# Substitutions in a minibinder against holo-[acyl-carrier-protein] synthase

The target is holo-[acyl-carrier-protein] synthase from Candidatus Fermentithermobacillaceae bacterium.

Target sequence: MGVHRIGVDVVTVDRIRRSLESHGEAFRRRLLTPDESRYCRGPREAERVAGRVAAKEAVMKVLGDGWPAIPWTSIEVLPDESGRPIARLTGKAAEAMRDLGLAAVDVSITHDGNLAIAAALGAGPTGEETR

Starting binder: SLEREILRLALRIYRRVAVRNPSPEEVREAAEEIKRALAELLGPDYRVRLLSVEEVDDGDGGIPRRSAVFEISR

Backbone model:
């Protein structure tokens, strides 16, 4: 097993709600891919966006760099069929992943009250995939 | 999988502390607890290092943003 990095991060839902209210679509376009924006819409938008932001911040800690060098939209976090969040890295995020020798990045998100809490793991090549 | 166990363990420990509006020292203690728990999970062939603990207060009276970063190597 090669070098692994783990990041944990927390974001408050109310802070996200205030940003959505103040900046609207500009905030969404900066932080979310179109698919993420569609996923997050609805009564729980602030909570869902907070989860994505926490996850992306955790990923950026794993990568050792963040915005503006790594655009928020180069990290996409959407659920699979079981509801488990899946991170997909593109562009600058994928480049940073490769520069660190990481073959995969995985995330986990939980919510508790006004908090979105996330962990991210960057794993080097092992010849085996993990779930 | 081992990777998912690592994620679940780190998230479980961090969540327990985060929900209590922790002091900077309590955040650091949680990070050290995560480091120890990962070392126990992985065993003596691996080293776990705590690379950073950060807290950013946005100045709006809300809960500061808190993060920790770890490295696992053999």
């Amino acid at each position: 097993m090669g070098v692994h990095r783990i990041g944990v991060d927390v974001v408050t839902v109310d802070r996200i709600r205030r940003s959505l209210e103040s900046h609207g679509e500009a905030f969404r376009r900066r932080l979310l891919t179109p698919d993420e924006s569609r996923y997050c819409r609805g009564p729980r938008e602030a909570e869902r966006v907070a989860g994505r932001v926490a996850a992306k911040e955790a990923v950026m800690k794993v990568l050792g760099d963040g915005w503006p060098a790594i655009p928020w939209t180069s990290i996409e976090v959407l659920p699979d069929e079981s509801g488990r969040p899946i991170a997909r890295l593109t562009g600058k995020a994928a480049e940073a992943m490769r520069d660190l020798g990481l073959a995969a990045v995985d995330v986990s998100i939980t919510h508790d009250g006004n908090l979105a809490i996330a962990a991210a793991l960057g794993a080097g090549p092992t010849g085996e995939e993990t779930r | 999988s081992l990777e998912r166990e690592i994620l679940r363990l780190a998230l479980r420990i961090y969540r327990r502390v985060a929900v209590r509006n922790p002091s900077p020292e309590e955040v650091r203690e949680a990070a050290e607890e995560i480091k120890r728990a990962l070392a126990e999970l992985l065993g003596p062939d691996y080293r776990v290092r705590l690379l950073s603990v950060e807290e950013v207060d946005d100045g709006d009276g809300g809960i500061p943003r808190r993060s920790a970063v770890f490295e696992i190597s053999r």

All structures and binding effects described here are inferred by computation, not observed in experiments.

## p.Ala68Met/p.Ile72Trp

Q: In the binder's second strand, Ala68 and Ile72 form backbone hydrogen bonds with target Val8 and His4, and Ile72 also touches target Ile6. How does this variant compare with the starting design?

A: It is predicted to bind worse. Both backbone bonds survive, and Trp72 adds packing against target His4 and Leu121, but the binder's first helix loses contacts with target Ile6, Asp9 and Thr110. The bulkier side chains may nudge that helix aside.

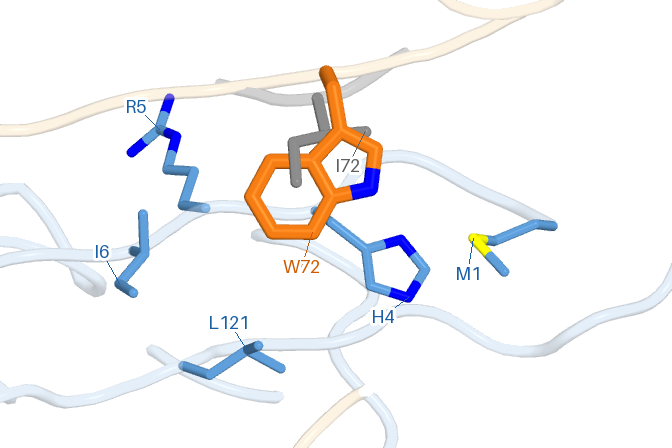
p.Ile72Trp near target His4, Ile6 and Leu121, with the old side chain gray, the new one orange and target residues blue. Dashes in these pictures mark polar contacts in a single prediction; the text goes by what most predictions agree on, which may be fewer bonds.

## p.Tyr14Ile/p.Ile63Asp

Q: Binder Tyr14, in the first helix, covers target Val8, Asp9 and Val10. Loop residue Ile63 touches target Thr12 and hydrogen-bonds through its backbone to target Arg15. Will the target be bound less tightly?

A: No, about equally tightly by prediction, so the starting design remains the incumbent. Ile14 trades target Asp9 and Val10 for Ile117, perhaps an even exchange, while Asp63 keeps both loop contacts.

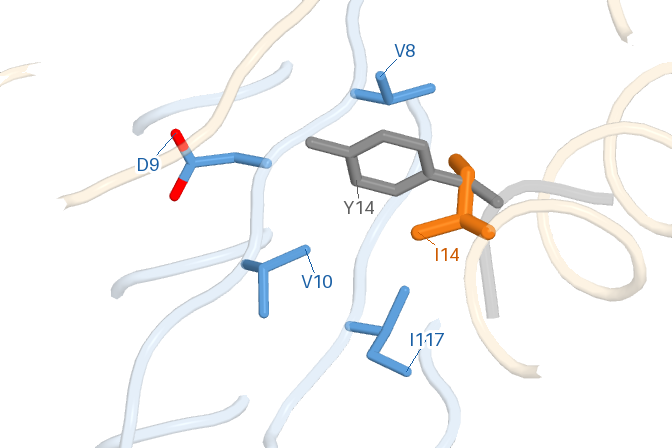
p.Tyr14Ile with target Val8, Asp9, Val10 and Ile117.

## p.Ser1Val/p.Leu7Tyr/p.Arg74Phe

Q: The binder's terminal Ser1 and Arg74 make little or no contact, whereas helical Leu7 nestles against target Asp106, Val107 and Ala119 to Leu121. Is this variant affinity-enhancing, affinity-reducing or affinity-neutral?

A: Strongly affinity-reducing, as predicted, with no reliable placement on the target. Tyr7 is the likeliest cause, since a large, polar-tipped ring must occupy a leucine's space, but the terminal substitutions may contribute.

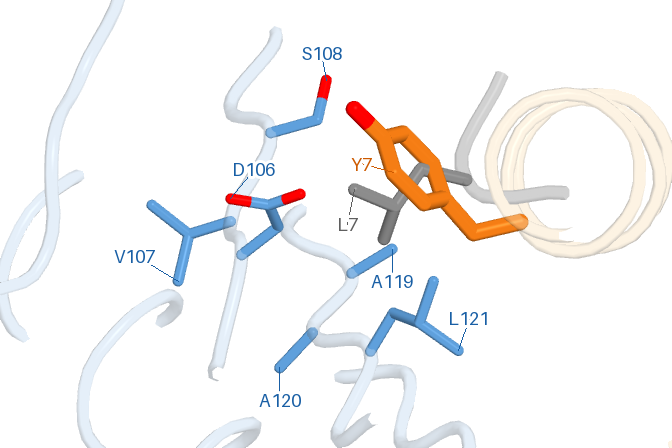
p.Leu7Tyr with target Asp106 to Ser108 and Ala119 to Leu121.

## p.Val69Ile/p.Phe70Val

Q: On the binder's second strand, Val69 touches target Lys61, while Phe70 both packs against target Ile6 and pairs with its backbone. Is binding worse or better?

A: Far worse, in the prediction. Ile69 still meets Lys61, but Val70 keeps only the backbone bond, and the binder's loop loses its salt bridges to target Arg15. Removing the ring plausibly leaves a hydrophobic gap over target Ile6.

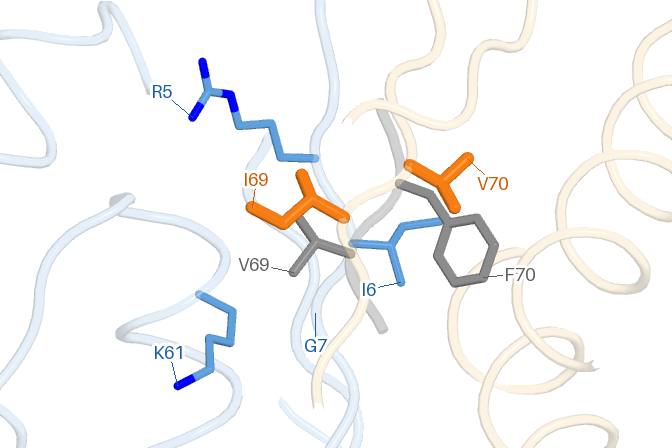
p.Val69Ile/p.Phe70Val with target Arg5, Ile6, Gly7 and Lys61.

## p.Pro64Gly/p.Ser67Asn

Q: Binder Pro64 lies in the loop without a lasting contact, and strand residue Ser67 touches target Asp9 and Lys61. How does the variant compare with the incumbent?

A: Its predicted binding is weaker. Asn67 loses Asp9, Gly64 only grazes target Val10, and binder Ile63 gives up its bond to target Arg15. Glycine may loosen the loop, or asparagine may fit less well than serine.

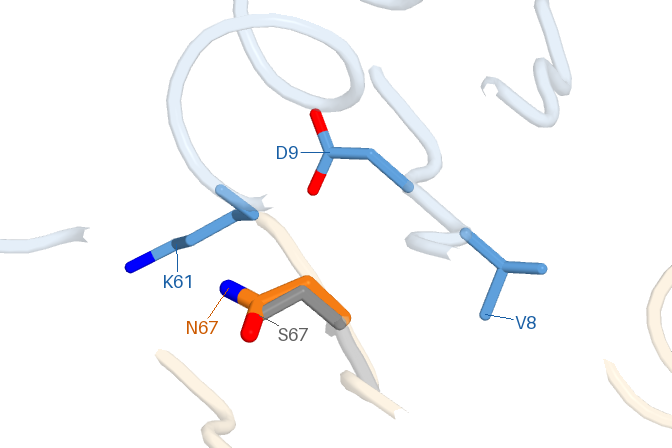
p.Ser67Asn with target Val8, Asp9 and Lys61.

## p.Ile63Val/p.Val69Leu

Q: Binder Ile63 contacts target Thr12 and Arg15, while Val69 reaches only target Lys61. Will the target be bound less tightly?

A: No, more tightly by prediction, and this variant becomes the incumbent. Leu69 spans target Arg5, Lys61 and Val62, and binder Ser67 gains a hydrogen bond to Lys61. Val63 keeps the backbone bond but slips off Thr12. Leucine's longer reach, from the target's strand to its helix, is the more likely benefit.

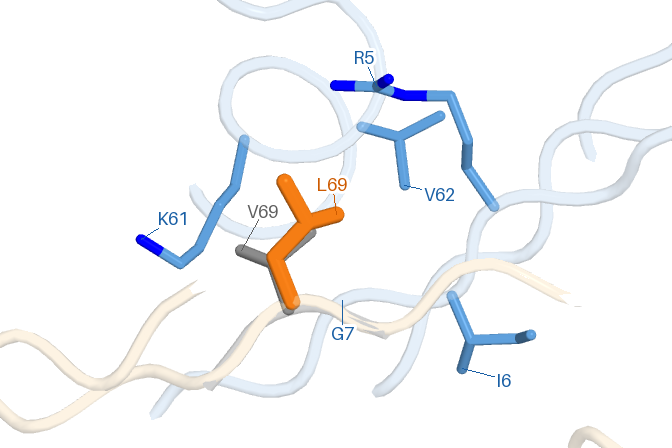
p.Val69Leu with target Arg5, Lys61 and Val62.

## p.Ile6Ala/p.Tyr14Phe

Q: In the binder's first helix, Ile6 rests on target Ile6 and Leu121, and Tyr14 on target Val8 to Val10. Do these substitutions enhance affinity, reduce it or leave it alone?

A: They are predicted to enhance it, and both are carried forward. Phe14 keeps tyrosine's contacts and adds target Ile117. Ala6 only brushes target Ile6, which now meets Leu38 from the binder's second helix. Dropping a hydroxyl and trimming a side chain may together let these largely nonpolar surfaces settle closer.

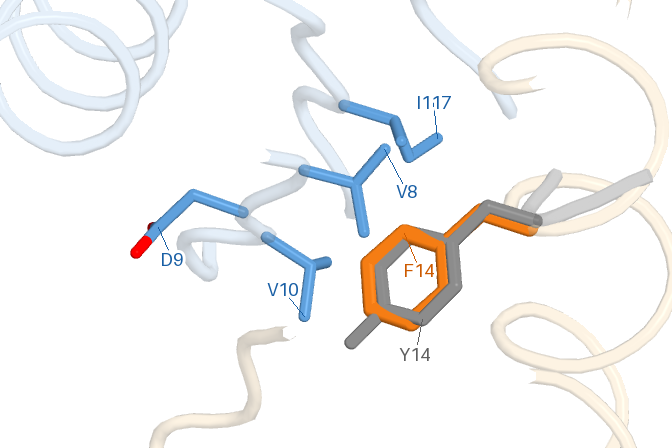
p.Tyr14Phe with target Val8, Asp9, Val10 and Ile117.

## p.Ala10Glu/p.Leu11Tyr/p.Asp58Glu

Q: Binder Ala10 skims target Ile6 and Val8, and its helical neighbour Leu11 lies across target Ser108 to Thr110 and Ile117 to Ala119. Loop residue Asp58 forms a salt bridge with target Arg15. Is binding worse or better?

A: Much worse, computationally, and no dependable complex emerges. Glu10 would put a charge beside hydrophobic residues, and Tyr11 may be too large for its site. Either could be responsible.

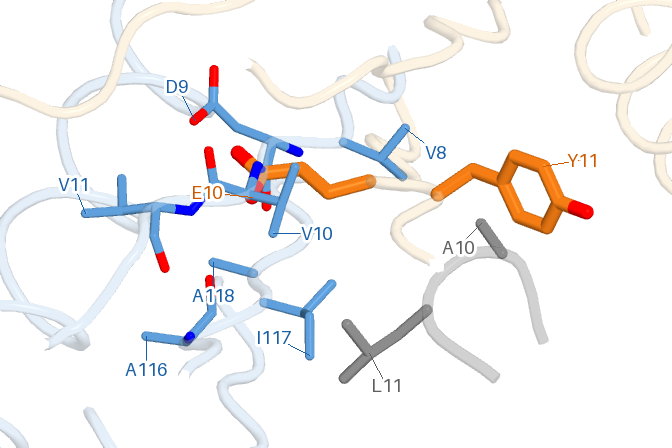
p.Ala10Glu/p.Leu11Tyr, overlaid on the earlier design's pose, near target Val8 to Val11 and Ala116 to Ala118.

## p.Leu7Phe/p.Leu38Tyr

Q: Binder Leu7 sits on target Asp106 to Ser108 and Ala119 to Leu121, and Leu38 touches target Ile6. How does this variant measure up to the incumbent?

A: It is expected to bind far worse. Phe7 loses Asp106, Tyr38 still touches Ile6, and binder Phe14 leaves target Ile117. These modest shifts hardly explain so large a drop, though a second setback with a ring at position 7 suggests limited room there.

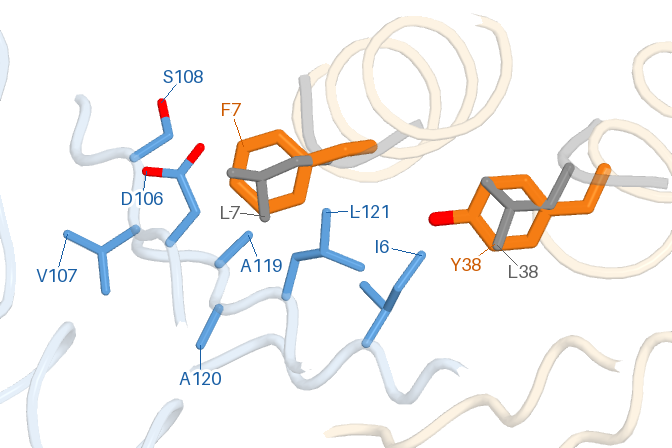
p.Leu7Phe/p.Leu38Tyr with target Ile6, Asp106 to Ser108 and Ala119 to Leu121.

## p.Ala6His/p.Phe14Glu/p.Ser67Phe

Q: Binder Ala6 grazes target Ile6, Phe14 covers target Val8 to Val10 and Ile117, and Ser67 touches target Asp9 and hydrogen-bonds to Lys61. Will the target be bound less tightly?

A: Yes, far less tightly by prediction, with no trustworthy binding arrangement. Glu14 would bring charge to a hydrophobic patch beside an aspartate, while His6 and Phe67 put rings where small residues sat. Their effects cannot be separated.

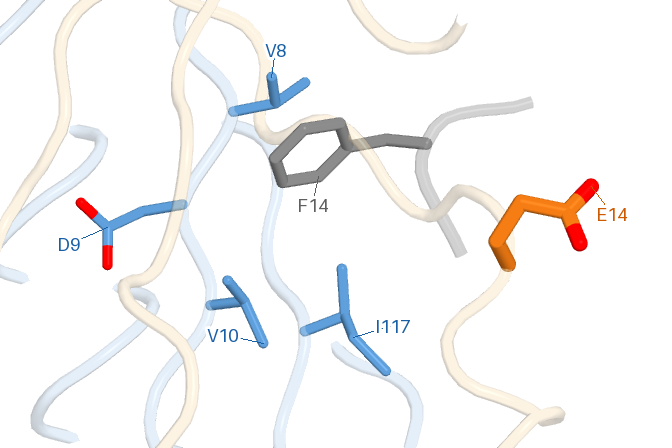
p.Phe14Glu, overlaid on the earlier design's pose, with target Val8, Asp9, Val10 and Ile117.

## p.Arg15Ala/p.Arg74Asn

Q: The binder's helical Arg15 forms a salt bridge with target Asp112 and touches Thr110 and Ile117, while its Arg74 just reaches target Met1. Is the variant affinity-enhancing, affinity-reducing or affinity-neutral?

A: Affinity-neutral in the model, and it is not retained. Ala15 keeps only Ile117, and Asn74 stays marginal. The salt bridge may be worth little, or new contacts from the helix to target Met1 and Leu115 may compensate.

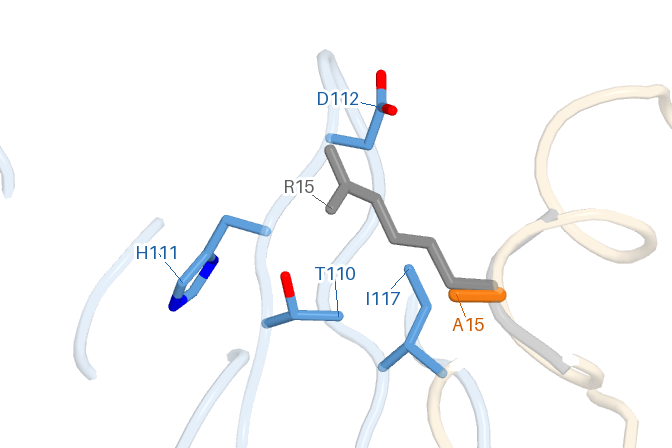
p.Arg15Ala with target Thr110, Asp112 and Ile117.

## p.Asp58Glu/p.Gly62Ala

Q: In the binder's loop, Asp58 pairs its charge with target Arg15, which Gly62 lightly touches. Is binding worse or better?

A: Neither; predicted binding is essentially unchanged, and the incumbent stays. Glu58 touches Arg15 without a salt bridge, and Ala62 skims target Arg15 and Arg18. This ion pair seems dispensable, which also points to the helix substitutions as the trouble in the earlier Glu58 variant.

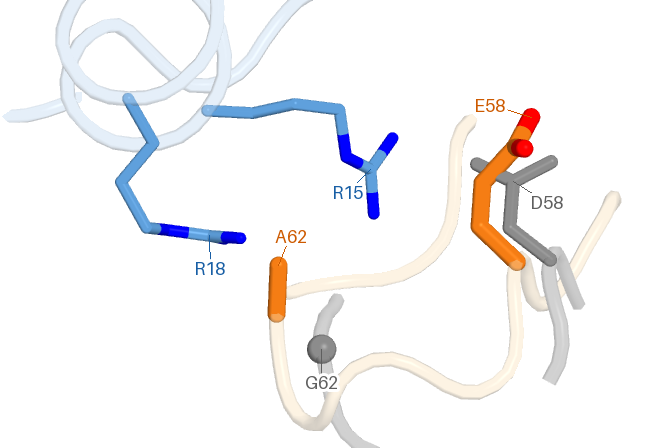
p.Asp58Glu/p.Gly62Ala with target Arg15 and Arg18.

## p.Leu11His/p.Glu55Ala/p.Val63Glu

Q: Binder Leu11 packs across target Ser108 to Thr110 and Ile117 to Ala119. Glu55, in the first strand, has no persistent contact, and Val63 meets target Thr12 and Arg15. How does the variant compare with the incumbent?

A: It is predicted to bind better and takes over as incumbent. His11 keeps most of the packing and hydrogen-bonds to target Ser108, Thr110 and the Ile117 backbone. Glu63 forms a salt bridge with target Arg15 as binder Asp58 loses its own, and Ala55 makes no contact. Histidine probably helps by satisfying polar groups that leucine could only cover, though it is not tested alone.

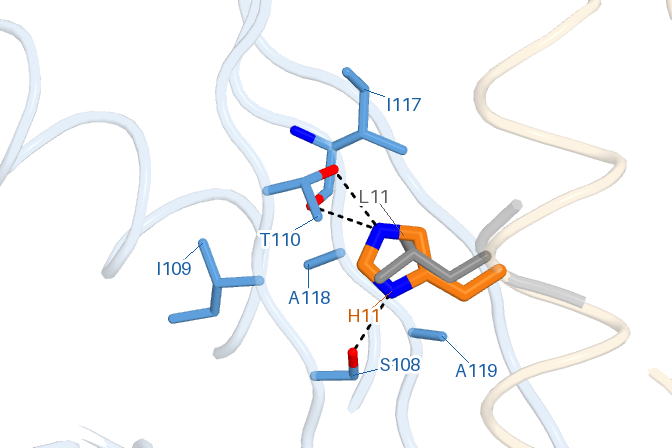
p.Leu11His with target Ser108 to Thr110 and Ile117 to Ala119.

## p.Glu63Phe/p.Ser67Met/p.Phe70Ser

Q: Binder Glu63 forms a salt bridge with target Arg15, Ser67 hydrogen-bonds to target Lys61, and Phe70 covers target Ile6. Will the target be bound less tightly?

A: Yes, much less tightly in the prediction. Phe63 finds no steady partner, Met67 packs against target Asp9, Glu57 and Lys61 without the hydrogen bond, and Ser70 retains only its backbone pairing. All three losses may count, but this is the second large drop to accompany removal of Phe70.

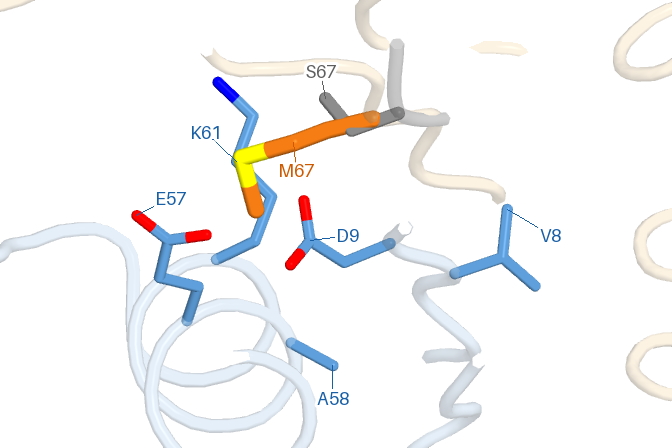
p.Ser67Met with target Asp9, Glu57 and Lys61.

## p.Glu3Tyr/p.Phe14Ile

Q: Early in the binder's first helix, Glu3 hydrogen-bonds to target His4 and touches Leu121. Further along, Phe14 covers target Val8 to Val10 and Ile117. Is this pair affinity-enhancing, affinity-reducing or affinity-neutral?

A: Markedly affinity-reducing, by prediction. Tyr3 packs but loses the hydrogen bond, and Ile14 leaves Asp9 and Val10. Isoleucine appeared tolerable in place of Tyr14, so the cost may come from Tyr3, from surrendering an advantage specific to phenylalanine, or from both.

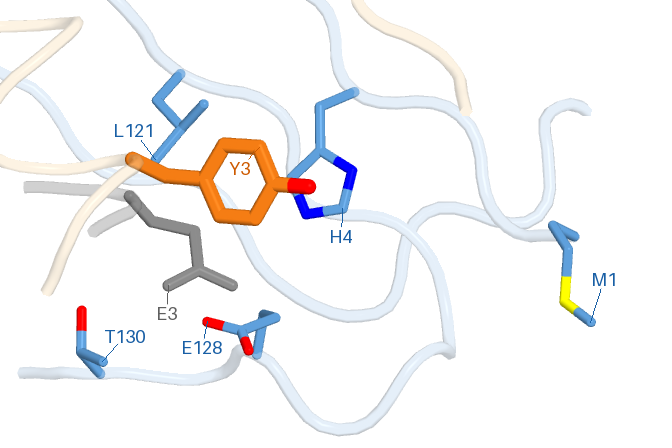
p.Glu3Tyr with target Met1, His4 and Leu121.

## p.Ala18Met/p.Tyr46Trp/p.Arg66Met

Q: The binder's helical Ala18 skims target Val10 and Leu115, loop residue Tyr46 has no stable contact here, and strand residue Arg66 rests on target Val10. Is binding worse or better?

A: Neither, as modelled, so the incumbent stands. Met18 packs against Val10 and Trp46 against target His4, but Met66 makes only glancing contact. Binder Glu3 loses its hydrogen bond and Leu7 some packing, so gains and losses may cancel.

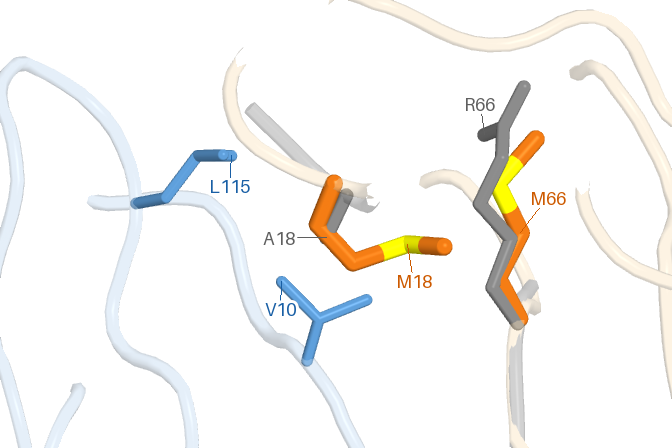
p.Ala18Met/p.Arg66Met with target Val10 and Leu115.

## p.Leu2Arg/p.Val19Ser/p.Asp45Glu

Q: Binder Leu2, in the first helix, and Asp45, in a loop, have no regular target partners. Val19, at the helix's far end, touches target Asp112. How does the variant compare with the incumbent?

A: It is predicted to bind comparably and is not adopted. Arg2 and Glu45 stay clear of the target, and Ser19 only brushes Asp112 and Leu115. These peripheral positions appear to contribute little.

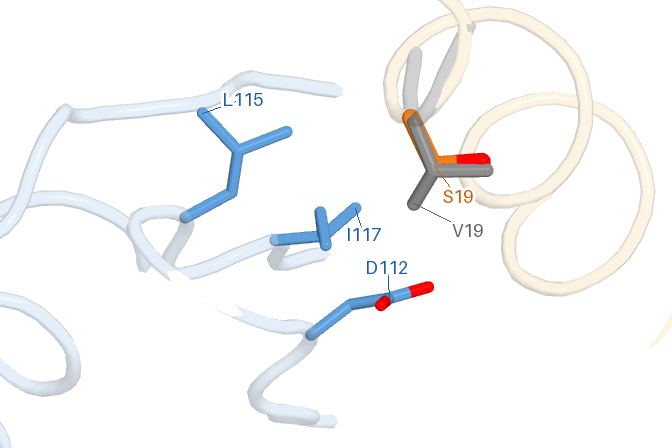
p.Val19Ser with target Asp112, Leu115 and Ile117.

## The resulting binder

The best design carries p.Ile6Ala/p.Leu11His/p.Tyr14Phe/p.Glu55Ala/p.Ile63Glu/p.Val69Leu. It is predicted to bind far better than the starting design, through a confidently modelled interface.

Final binder: SLEREALRLAHRIFRRVAVRNPSPEEVREAAEEIKRALAELLGPDYRVRLLSVEAVDDGDGGEPRRSALFEISR

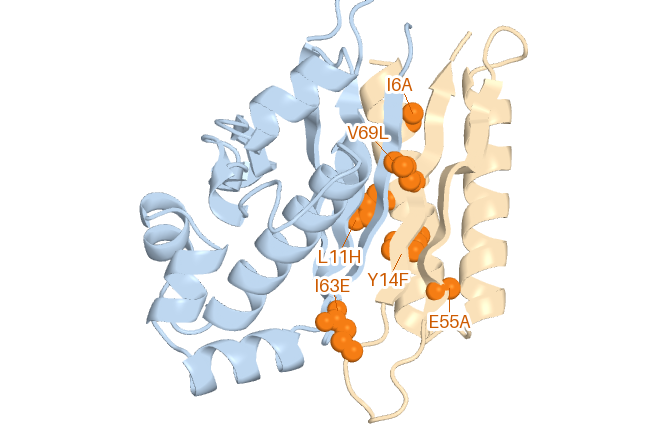
The final complex, with the target pale blue, the binder pale orange and side chains that differ from the start shown as orange spheres.

## What this target wants from a binder

The predictions favor a helix lying across the target's sheet, together with a strand whose residues 68, 70 and 72 pair with the backbone of target Val8, Ile6 and His4. Because substitutions come in groups, individual preferences remain inferences.

On the binder's helix, the favored residues are a small alanine at 6, leucine at 7, histidine at 11 to hydrogen-bond with target Ser108 and Thr110, and phenylalanine at 14 over target Val8, Val10 and Ile117. On its strand, they are a small, polar serine at 67 beside target Lys61, leucine at 69 reaching target Val62, and phenylalanine at 70 over target Ile6. Glutamates at binder positions 3 and 63 suit target His4 and Arg15, although individual salt bridges around the rim seem replaceable.

The predictions argue against aromatic rings at binder position 7, tyrosine at 3 or 11, negative charge at 10 or 14, larger residues at 67, added bulk at 68 and 72 together, and small side chains at 70.